A phenylalanine on a loop of the target, a periplasmic protein from Neisseria, offered a binder an aromatic ring to pack around. The site also included a helical stretch rich in leucine, isoleucine and methionine. All structures and outcomes described here were computed, and none was measured.

Target sequence: MPVNQKATAAQQSRTRQPPQDKTMKKLILTLCLTAAAATSAAASDEGRIAALEARIADLEYRIAALEARIADLEYRIAVLERNGNTAYRPNRSVYVCSITPFQKTFEAADNNEGLARSKVRRACNAETSAMFCEDRDIRCKRFD

Starting four-helix minibinder: MSEEERQRLRRILLRVLLLLAEELKKKTDPAYDAEIEKFKSVVRRKLEGPEVSEEEAEELADAFVKMVKMMGVTEEEFEELVEEVLKKL

Co-folded model of the target and the binder:
Amino acid sequence: MPVNQKATAAQQSRTRQPPQDKTMKKLILTLCLTAAAATSAAASDEGRIAALEARIADLEYRIAALEARIADLEYRIAVLERNGNTAYRPNRSVYVCSITPFQKTFEAADNNEGLARSKVRRACNAETSAMFCEDRDIRCKRFD
Amino acid sequence: MSEEERQRLRRILLRVLLLLAEELKKKTDPAYDAEIEKFKSVVRRKLEGPEVSEEEAEELADAFVKMVKMMGVTEEEFEELVEEVLKKL
């Protein structure tokens, strides 16, 4: 009886998928509700969780859209500041900045060090969180 | 639900995140220990404060999820992590 062999290579490959944010958050919420169960007879927890998850998803979408707009505006402001405030300085230099949280390197280059740092921070924040993308951990090198 | 109960649930979330992070540290490459400990330190600091806002709790949950993904943890591995923490509750 080869019932234990029904897990084909394709099925095993599917179990290596990265987890979805929504699935992980649901599991974390389930743990929280289990931990809280001793003190409350909370009825319809599943319905409340589903409603909260829907609200979170909508808010996350709106936040992502706003963050993209803010990043574009910050970039445009940095360019205007670079053109206005840095005419006084040599501007042939290239700054290459990087940060390596979780053994993954985020790197960016720009003639303006502040802009290079901002690009790295945005790339890092997109994949991780602010606590792993602190400015003091960003290393920049100047290349003339 | 009262604000006091919401505060209690947020603190439970943070404690669950600490349990998940500790279990994650045991199951992953020691090269990630510094990042995991930084996450735990941030969560502990919020627990030591007087109140945890909804925004702070959500940000920490999001940070944990992103950390798990950055470490290459699969869905199956995450489910096993959750099961191990559930046994300890």

Each mutant was built from and compared with the reference, the best design up to that point. Mutated residues always belonged to the binder, and their contact partners to the target.

## Mutant 1: positions 62, 78 and 89

The mutations were Asp62 to Glu, Phe78 to Met and Leu89 to Phe. Asp62 had formed a salt bridge with target Lys25, Phe78 had rested on Met24, Leu27 and Ile28, and Leu89 on Thr34 and Ala35. Computed binding was essentially unchanged, and the reference stayed. The binder shifted, leaving all three new residues without steady contacts, so the lost interactions did not explain the tie.

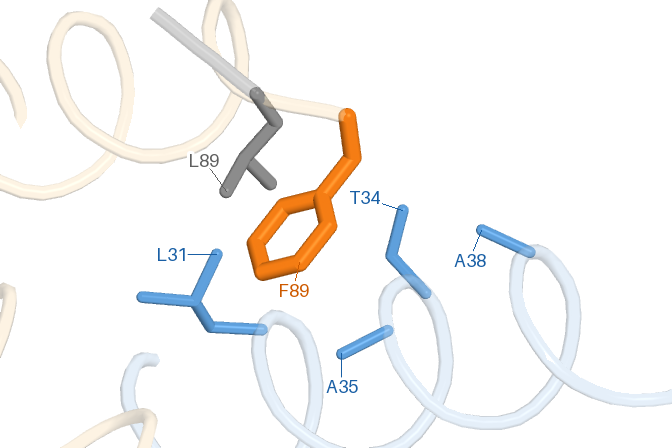
Leu89 to Phe beside target Leu31, Thr34 and Ala35, with the old side chain gray, the new one orange and target residues blue. In every panel, a dashed line is a polar contact in that particular model; a bond that most other predictions lack is treated as absent in the text.

## Mutant 2: positions 12, 69 and 71

Ile12 to Tyr, Lys69 to Tyr and Met71 to Phe introduced aromatic rings. Ile12 had touched target Cys32 and Ala36, Lys69 had paired with Asp21 and touched Met24, and Met71 had met Phe102. Predicted affinity fell, and the binder could not be placed reliably. Crowding or removal of the salt bridge may have contributed.

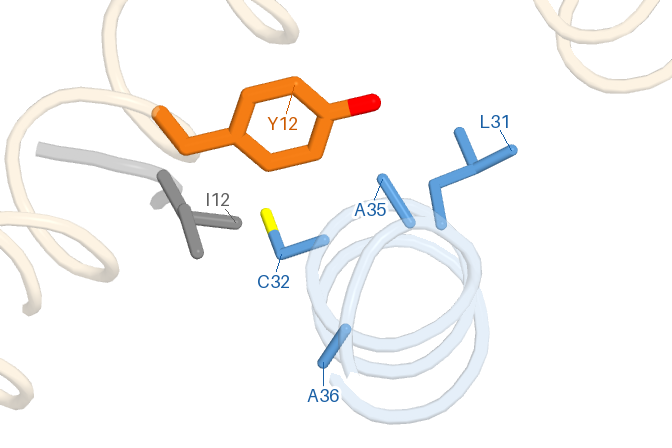
Ile12 to Tyr near target Cys32 and Ala36.

## Mutant 3: positions 33, 58, 65 and 82

Asp33 to Tyr and Glu58 to Ala altered residues with little or no target contact. Val65 to Ile changed a neighbor of target Asp21 and Met24, and Val82 to Ala a neighbor of Leu27 and Leu31. Computed binding went up, and this mutant became the reference. Ile65 reached Met24, Lys25 and Ile28, while Ala82 kept only Leu27. The larger isoleucine perhaps fitted the helix surface better, though its effect was not isolated.

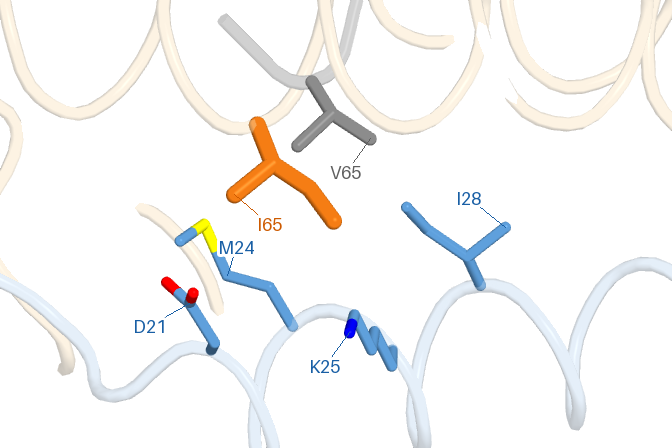
Val65 to Ile among target Asp21, Met24, Lys25 and Ile28.

## Mutant 4: positions 32, 79 and 82

Tyr32 to Ile was combined with Glu79 to Pro and Ala82 to Lys. Tyr32 had lain against target Phe102 and Gln103, Ala82 against Leu27, and Glu79 had grazed Leu27. The mutant scored far below the reference, with no dependable binding geometry. Proline within a helix and a charge facing leucine were both plausible liabilities.

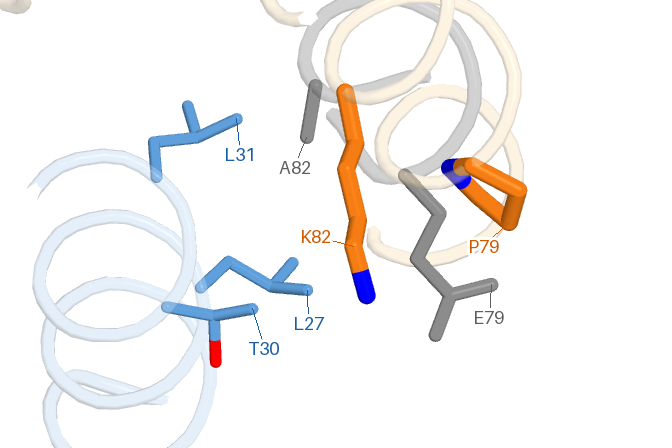
Ala82 to Lys and Glu79 to Pro near target Leu27 and Leu31.

## Mutant 5: positions 5, 16, 38 and 67

This mutant carried Glu5 to Met, Val16 to Tyr, Lys38 to Trp and Met67 to Val. Glu5 had brushed target Ala43, Val16 had touched Leu31 and Cys32, and Met67 had touched Phe102. Lys38 had hydrogen-bonded to the Met131 backbone and paired with Glu134. Predicted affinity fell sharply, and the complex was uncertain. Tryptophan could not supply that salt bridge, and tyrosine may have overfilled the valine's space.

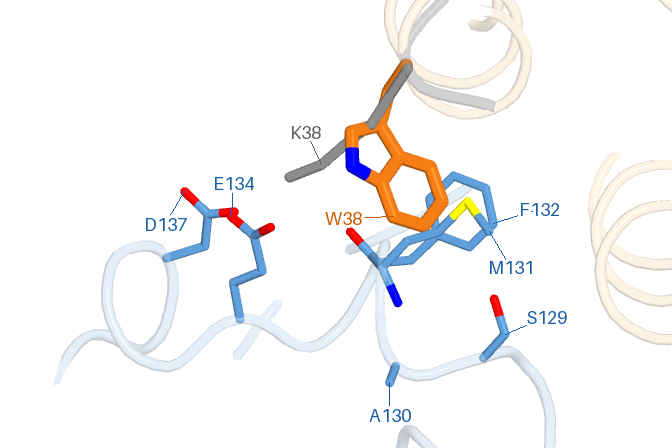
Lys38 to Trp near target Met131 and Glu134.

## Mutant 6: positions 32, 70 and 74

Tyr32 to Phe and Met70 to Val changed two neighbors of target Phe102, the methionine having also reached Lys104, Phe106, Glu127 and Thr128. Thr74 to Ile replaced a residue skimming Arg16, Gln17 and Pro19. The mutant scored about level with the reference, which was retained. Phe32 preserved the ring's contacts, suggesting that the hydroxyl was dispensable. Val70 lost Phe106 and Glu127, perhaps offset by Ile74 settling against Arg16 and Gln17.

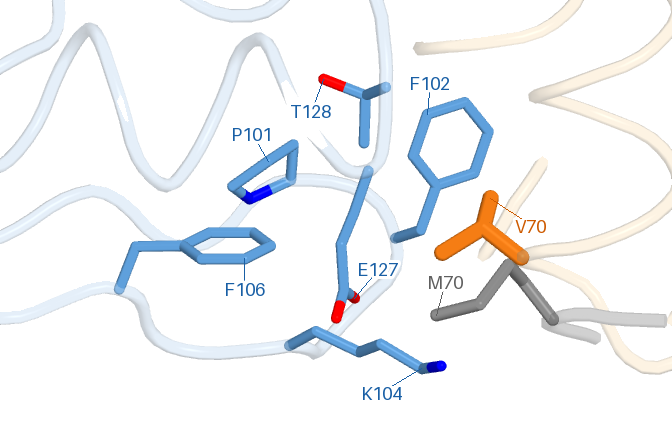
Met70 to Val beside target Phe102, Lys104, Phe106 and Thr128.

## Mutant 7: positions 35, 38 and 39

Helix 2 received Glu35 to Lys, Lys38 to Phe and Phe39 to Gln. Glu35 had hydrogen-bonded to the target Phe102 backbone, Lys38 had paired with Glu134, and both Lys38 and Phe39 had touched Met131. Computed binding went down steeply, and no credible arrangement emerged. The mutations probably disrupted polar pairing and hydrophobic cover together.

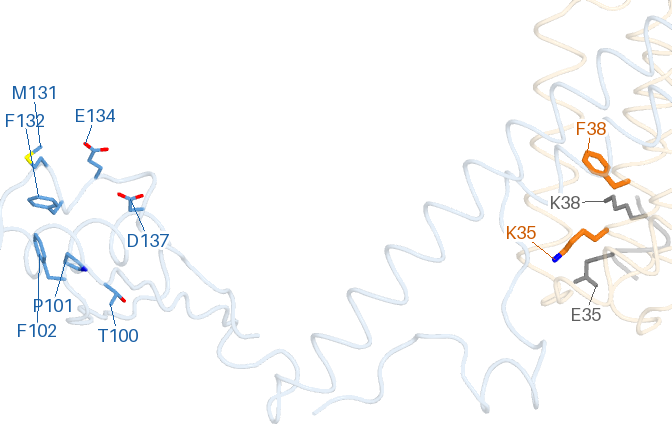
Glu35 to Lys and Lys38 to Phe near target Phe102, Met131 and Glu134.

## Mutant 8: positions 65, 71 and 75

The mutations were Ile65 to His, Met71 to Gln and Glu75 to Gln. Ile65 had contacted target Met24, Lys25 and Ile28, and Met71 had contacted Phe102. Glu75 had touched Pro19 and Thr23 and made a main-chain hydrogen bond with Gln17. The mutant scored below the reference. His65 lost Ile28, Gln71 stayed on Phe102, and Gln75 kept its hydrogen bond but lost Thr23. Polar groups at 65 and 71 likely suited their greasy partners less well.

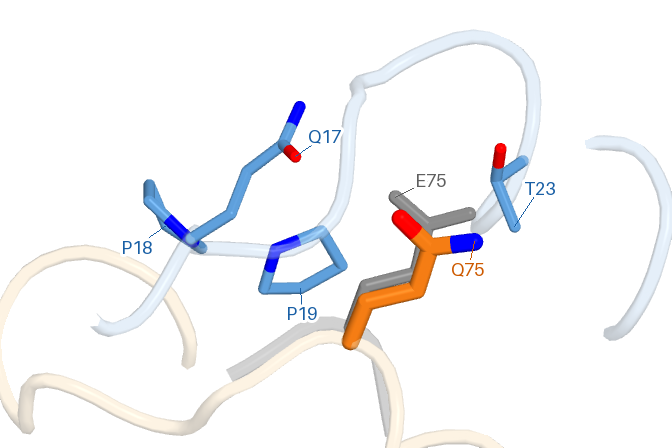
Glu75 to Gln beside target Gln17, Pro19 and Thr23.

## Mutant 9: positions 13, 55, 63 and 75

Leu13 to Ile came with Glu55 to Lys, Ala63 to Arg and Glu75 to Arg. Leu13 had touched target Cys32, Glu55 had no stable partner, Ala63 had grazed Ser129 and Met131, and Glu75 had bonded to Gln17. Predicted affinity fell a long way, leaving the binder's placement unresolved. Arginine may have been too large for the alanine's space.

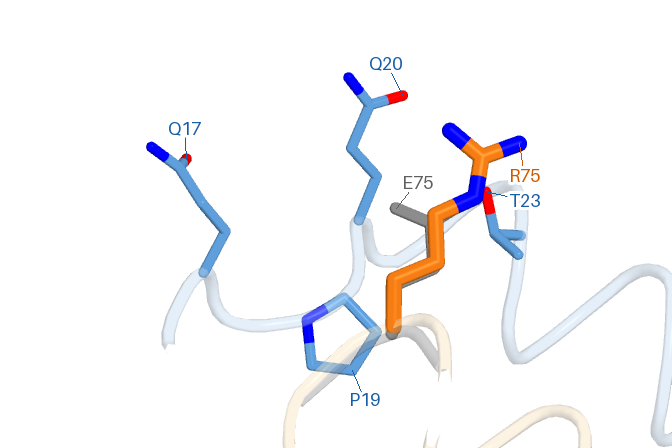
Glu75 to Arg near target Gln17, Pro19 and Thr23.

## Mutant 10: positions 1, 66, 74 and 85

Met1 to Tyr and Thr74 to Ile altered marginal contacts, with target Arg48 and around Gln17 respectively. Lys66 to His replaced a hydrogen-bond donor to the Thr128 backbone, and Val85 to Glu a partner of Leu31. Computed binding went far down, without a trustworthy model of the complex. Pressing a carboxylate against leucine was one likely cost.

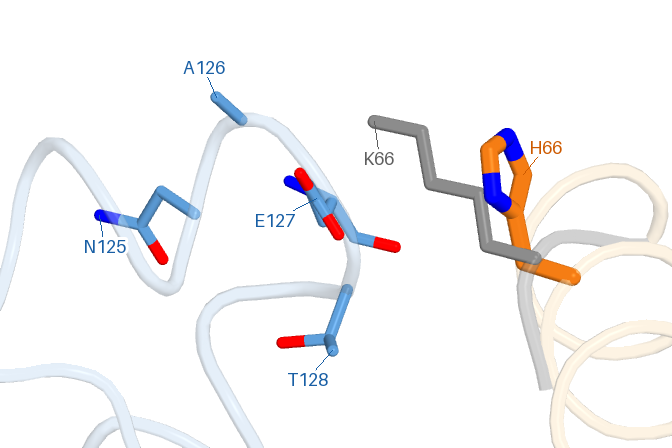
Lys66 to His near target Glu127 and Thr128.

## Mutant 11: positions 63, 70 and 75

Here the mutations were Ala63 to Ser, Met70 to Trp and Glu75 to Ile. Ala63 had skimmed target Ser129 and Met131, Met70 had nestled among Phe102, Lys104, Phe106, Glu127 and Thr128, and Glu75 had bonded to Gln17. The mutant scored far below the reference and had no reliable position. A pocket that accepted methionine or valine may have lacked room for tryptophan.

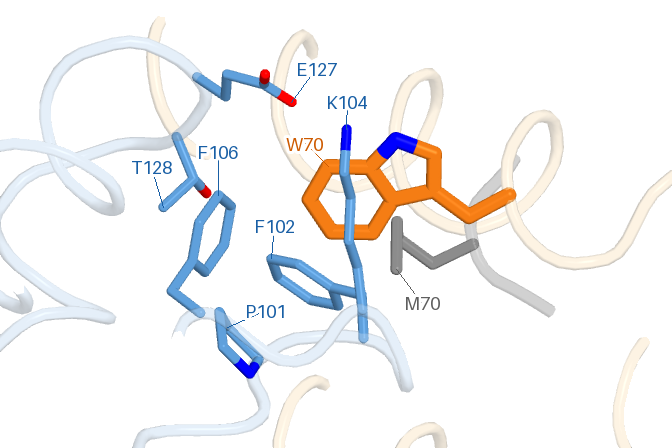
Met70 to Trp among target Phe102, Lys104, Phe106 and Thr128.

## Mutant 12: positions 2, 39 and 89

Ser2 to Glu, at a position without lasting contacts, accompanied Phe39 to Asn and Leu89 to Met. Phe39 had covered target Met131, and Leu89 had touched Leu31, Thr34 and Ala35. Predicted affinity fell heavily, and the binding mode was unclear. As in mutant 7, an amide had replaced the ring at 39, hinting that Met131 needed a hydrophobic partner.

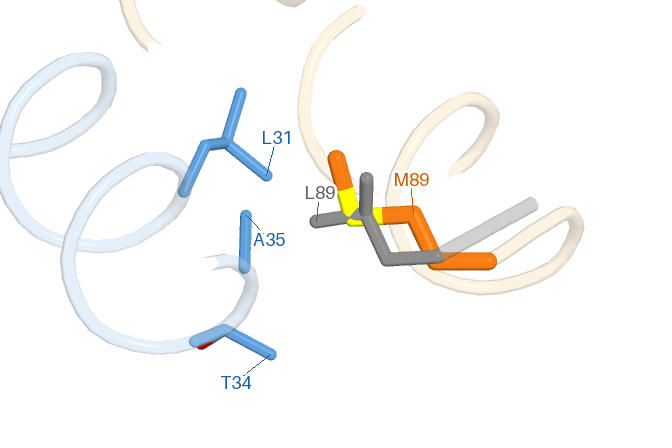
Leu89 to Met beside target Leu31, Thr34 and Ala35.

## Mutant 13: positions 13, 55 and 66

Leu13 to Ile, beside target Cys32, and Glu55 to Lys, previously unpartnered, were joined by Lys66 to Leu. Lys66 had lain along Glu127 and Thr128, bonding to the latter's backbone. Computed binding went down. Ile13 kept Cys32, and Leu66 touched Thr128, Ser129 and Phe132 but lacked the hydrogen bond. Lys55 met target Arg55 and approached Arg62, so charge repulsion may have added to the loss.

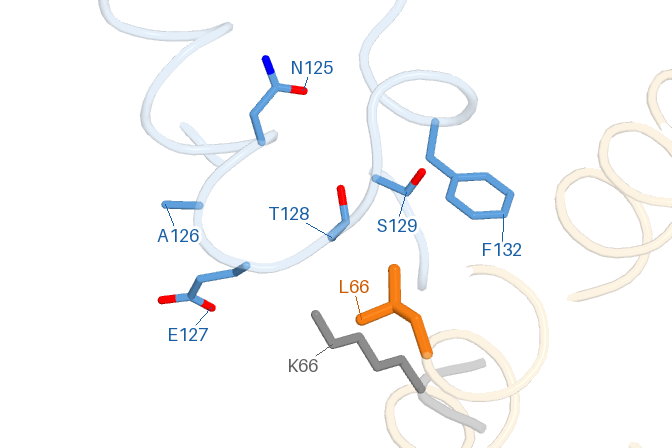
Lys66 to Leu near target Thr128, Ser129 and Phe132.

## Mutant 14: positions 13, 74 and 82

This mutant combined Leu13 to Arg, Thr74 to Ser and Ala82 to Val. Leu13 had touched target Cys32, Thr74 had brushed Arg16, Gln17 and Pro19, and Ala82 had touched Leu27. It scored below the reference. Ser74 met Arg16 and Val82 regained Leu31, but binder Ile12 lost Cys32. Arg13 still touched that cysteine, possibly placing charge in an unfavorably nonpolar patch.

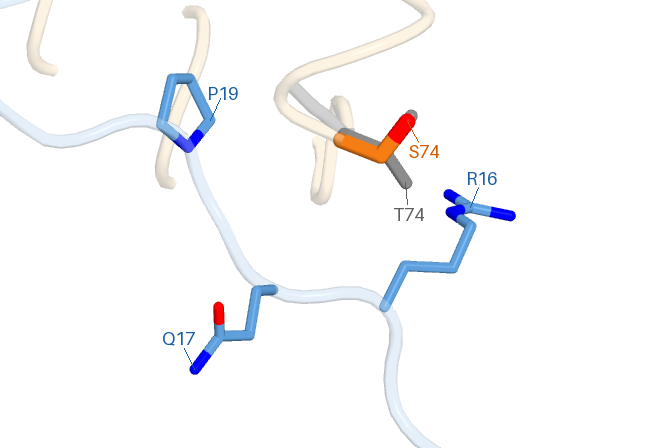
Thr74 to Ser near target Arg16, Gln17 and Pro19.

## Mutant 15: positions 6, 54 and 61

Arg6 to Glu, Glu54 to Trp and Ala61 to Leu changed residues that had made no steady target contact. Predicted affinity rose greatly, and the mutant became the reference. Trp54 lay against target Arg55 and Leu59, and Leu61 against Lys25 and Ile28, while binder Leu17 and Leu20 regained Ile28. Glu6 had no stable partner. The gain probably reflected added packing, since an indole can stack on arginine and leucine complements isoleucine.

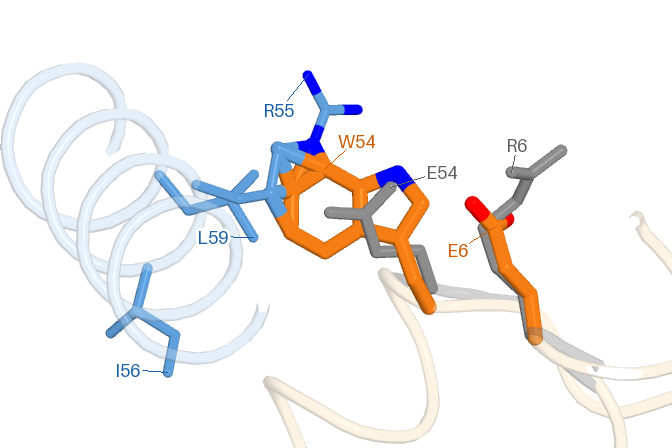
Glu54 to Trp and Arg6 to Glu near target Arg55 and Leu59.

## Mutant 16: positions 71, 74 and 81

The mutations were Met71 to Ile, Thr74 to Ser and Leu81 to Ile. Met71 had touched target Phe102, Thr74 had grazed Gln17, Pro18 and Pro19, and Leu81 had no regular partner. Computed binding went up, making this the new reference. All three positions kept the same contacts, which left the gain unexplained.

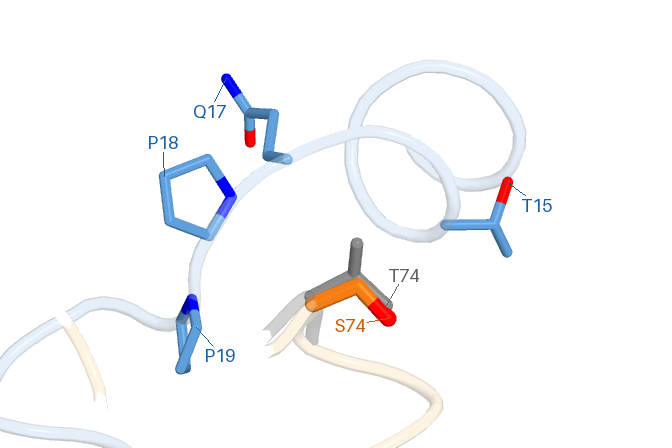
Thr74 to Ser beside target Gln17, Pro18 and Pro19.

## Mutant 17: positions 8, 35 and 89

Arg8 to Ile and Glu35 to Thr replaced residues hydrogen-bonded to the backbone of target Ala36 and Phe102, respectively. Leu89 to Ile altered a partner of Leu31, Thr34 and Ala35. The mutant scored far below the reference. Ile89 kept its contacts and Thr35 still touched Phe102 and Phe132, but both hydrogen bonds disappeared, the likeliest cause of the decline.

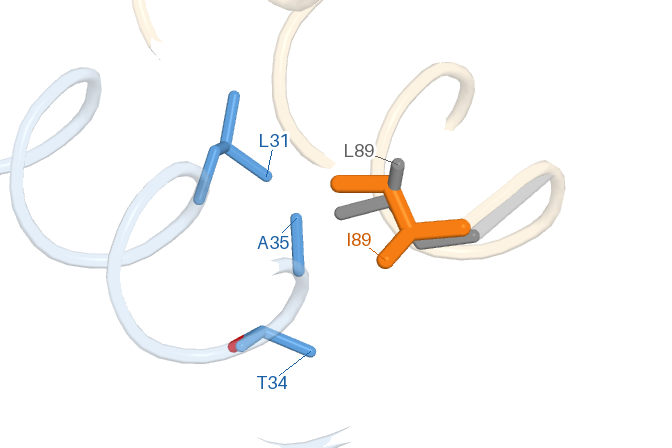
Leu89 to Ile beside target Leu31, Thr34 and Ala35.

## The design and its interface

Mutant 16 was best overall and scored far above the start, with a confidently modelled interface. It carried the mutations of mutants 3, 15 and 16.

Final sequence: MSEEEEQRLRRILLRVLLLLAEELKKKTDPAYYAEIEKFKSVVRRKLEGPEVSWEEAAELLDAFIKMVKMIGVSEEEFEEIAEEVLKKL

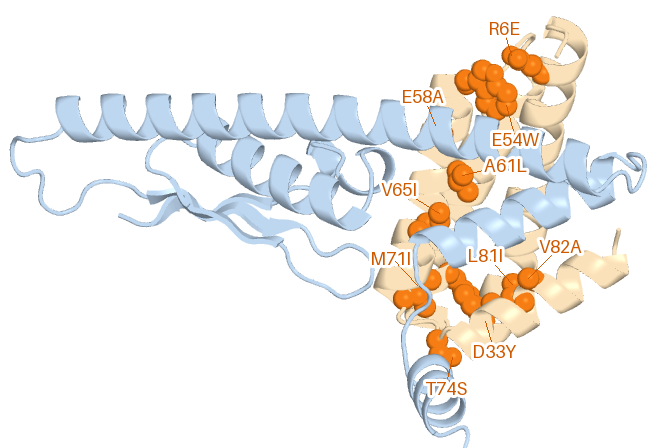
The final complex, with the target pale blue, the binder pale orange and side chains differing from the start as orange spheres.

The predictions favored hydrophobic cover on two target surfaces. Binder Ile12, Leu13, Val16, Leu17, Leu20, Leu61, Phe64, Ile65, Val68, Phe78, Val85, Leu86 and Leu89 lined the target helix from Met24 to Ala36. An aromatic ring at binder position 32 and nonpolar chains at 67, 70 and 71 surrounded target Phe102, while binder Phe39 and Val42 covered target Met131.

They also favored long polar side chains at binder Arg8, Glu35, Lys38 and Lys66 to bond with the target backbone, with binder Lys38 and Lys69 pairing with target Glu134 and Asp21. Target Arg55 took binder Trp54 and, in the final model, a salt bridge from binder Glu6, while target Arg48 paired with binder Glu5.

Because mutations always came in groups, individual penalties remained inferences. The predictions disfavored designs that removed those hydrogen bonds, put polar or charged groups against hydrophobic patches, added positive charge near target arginines, introduced proline into a helix, or forced large rings into binder positions 12, 16 or 70.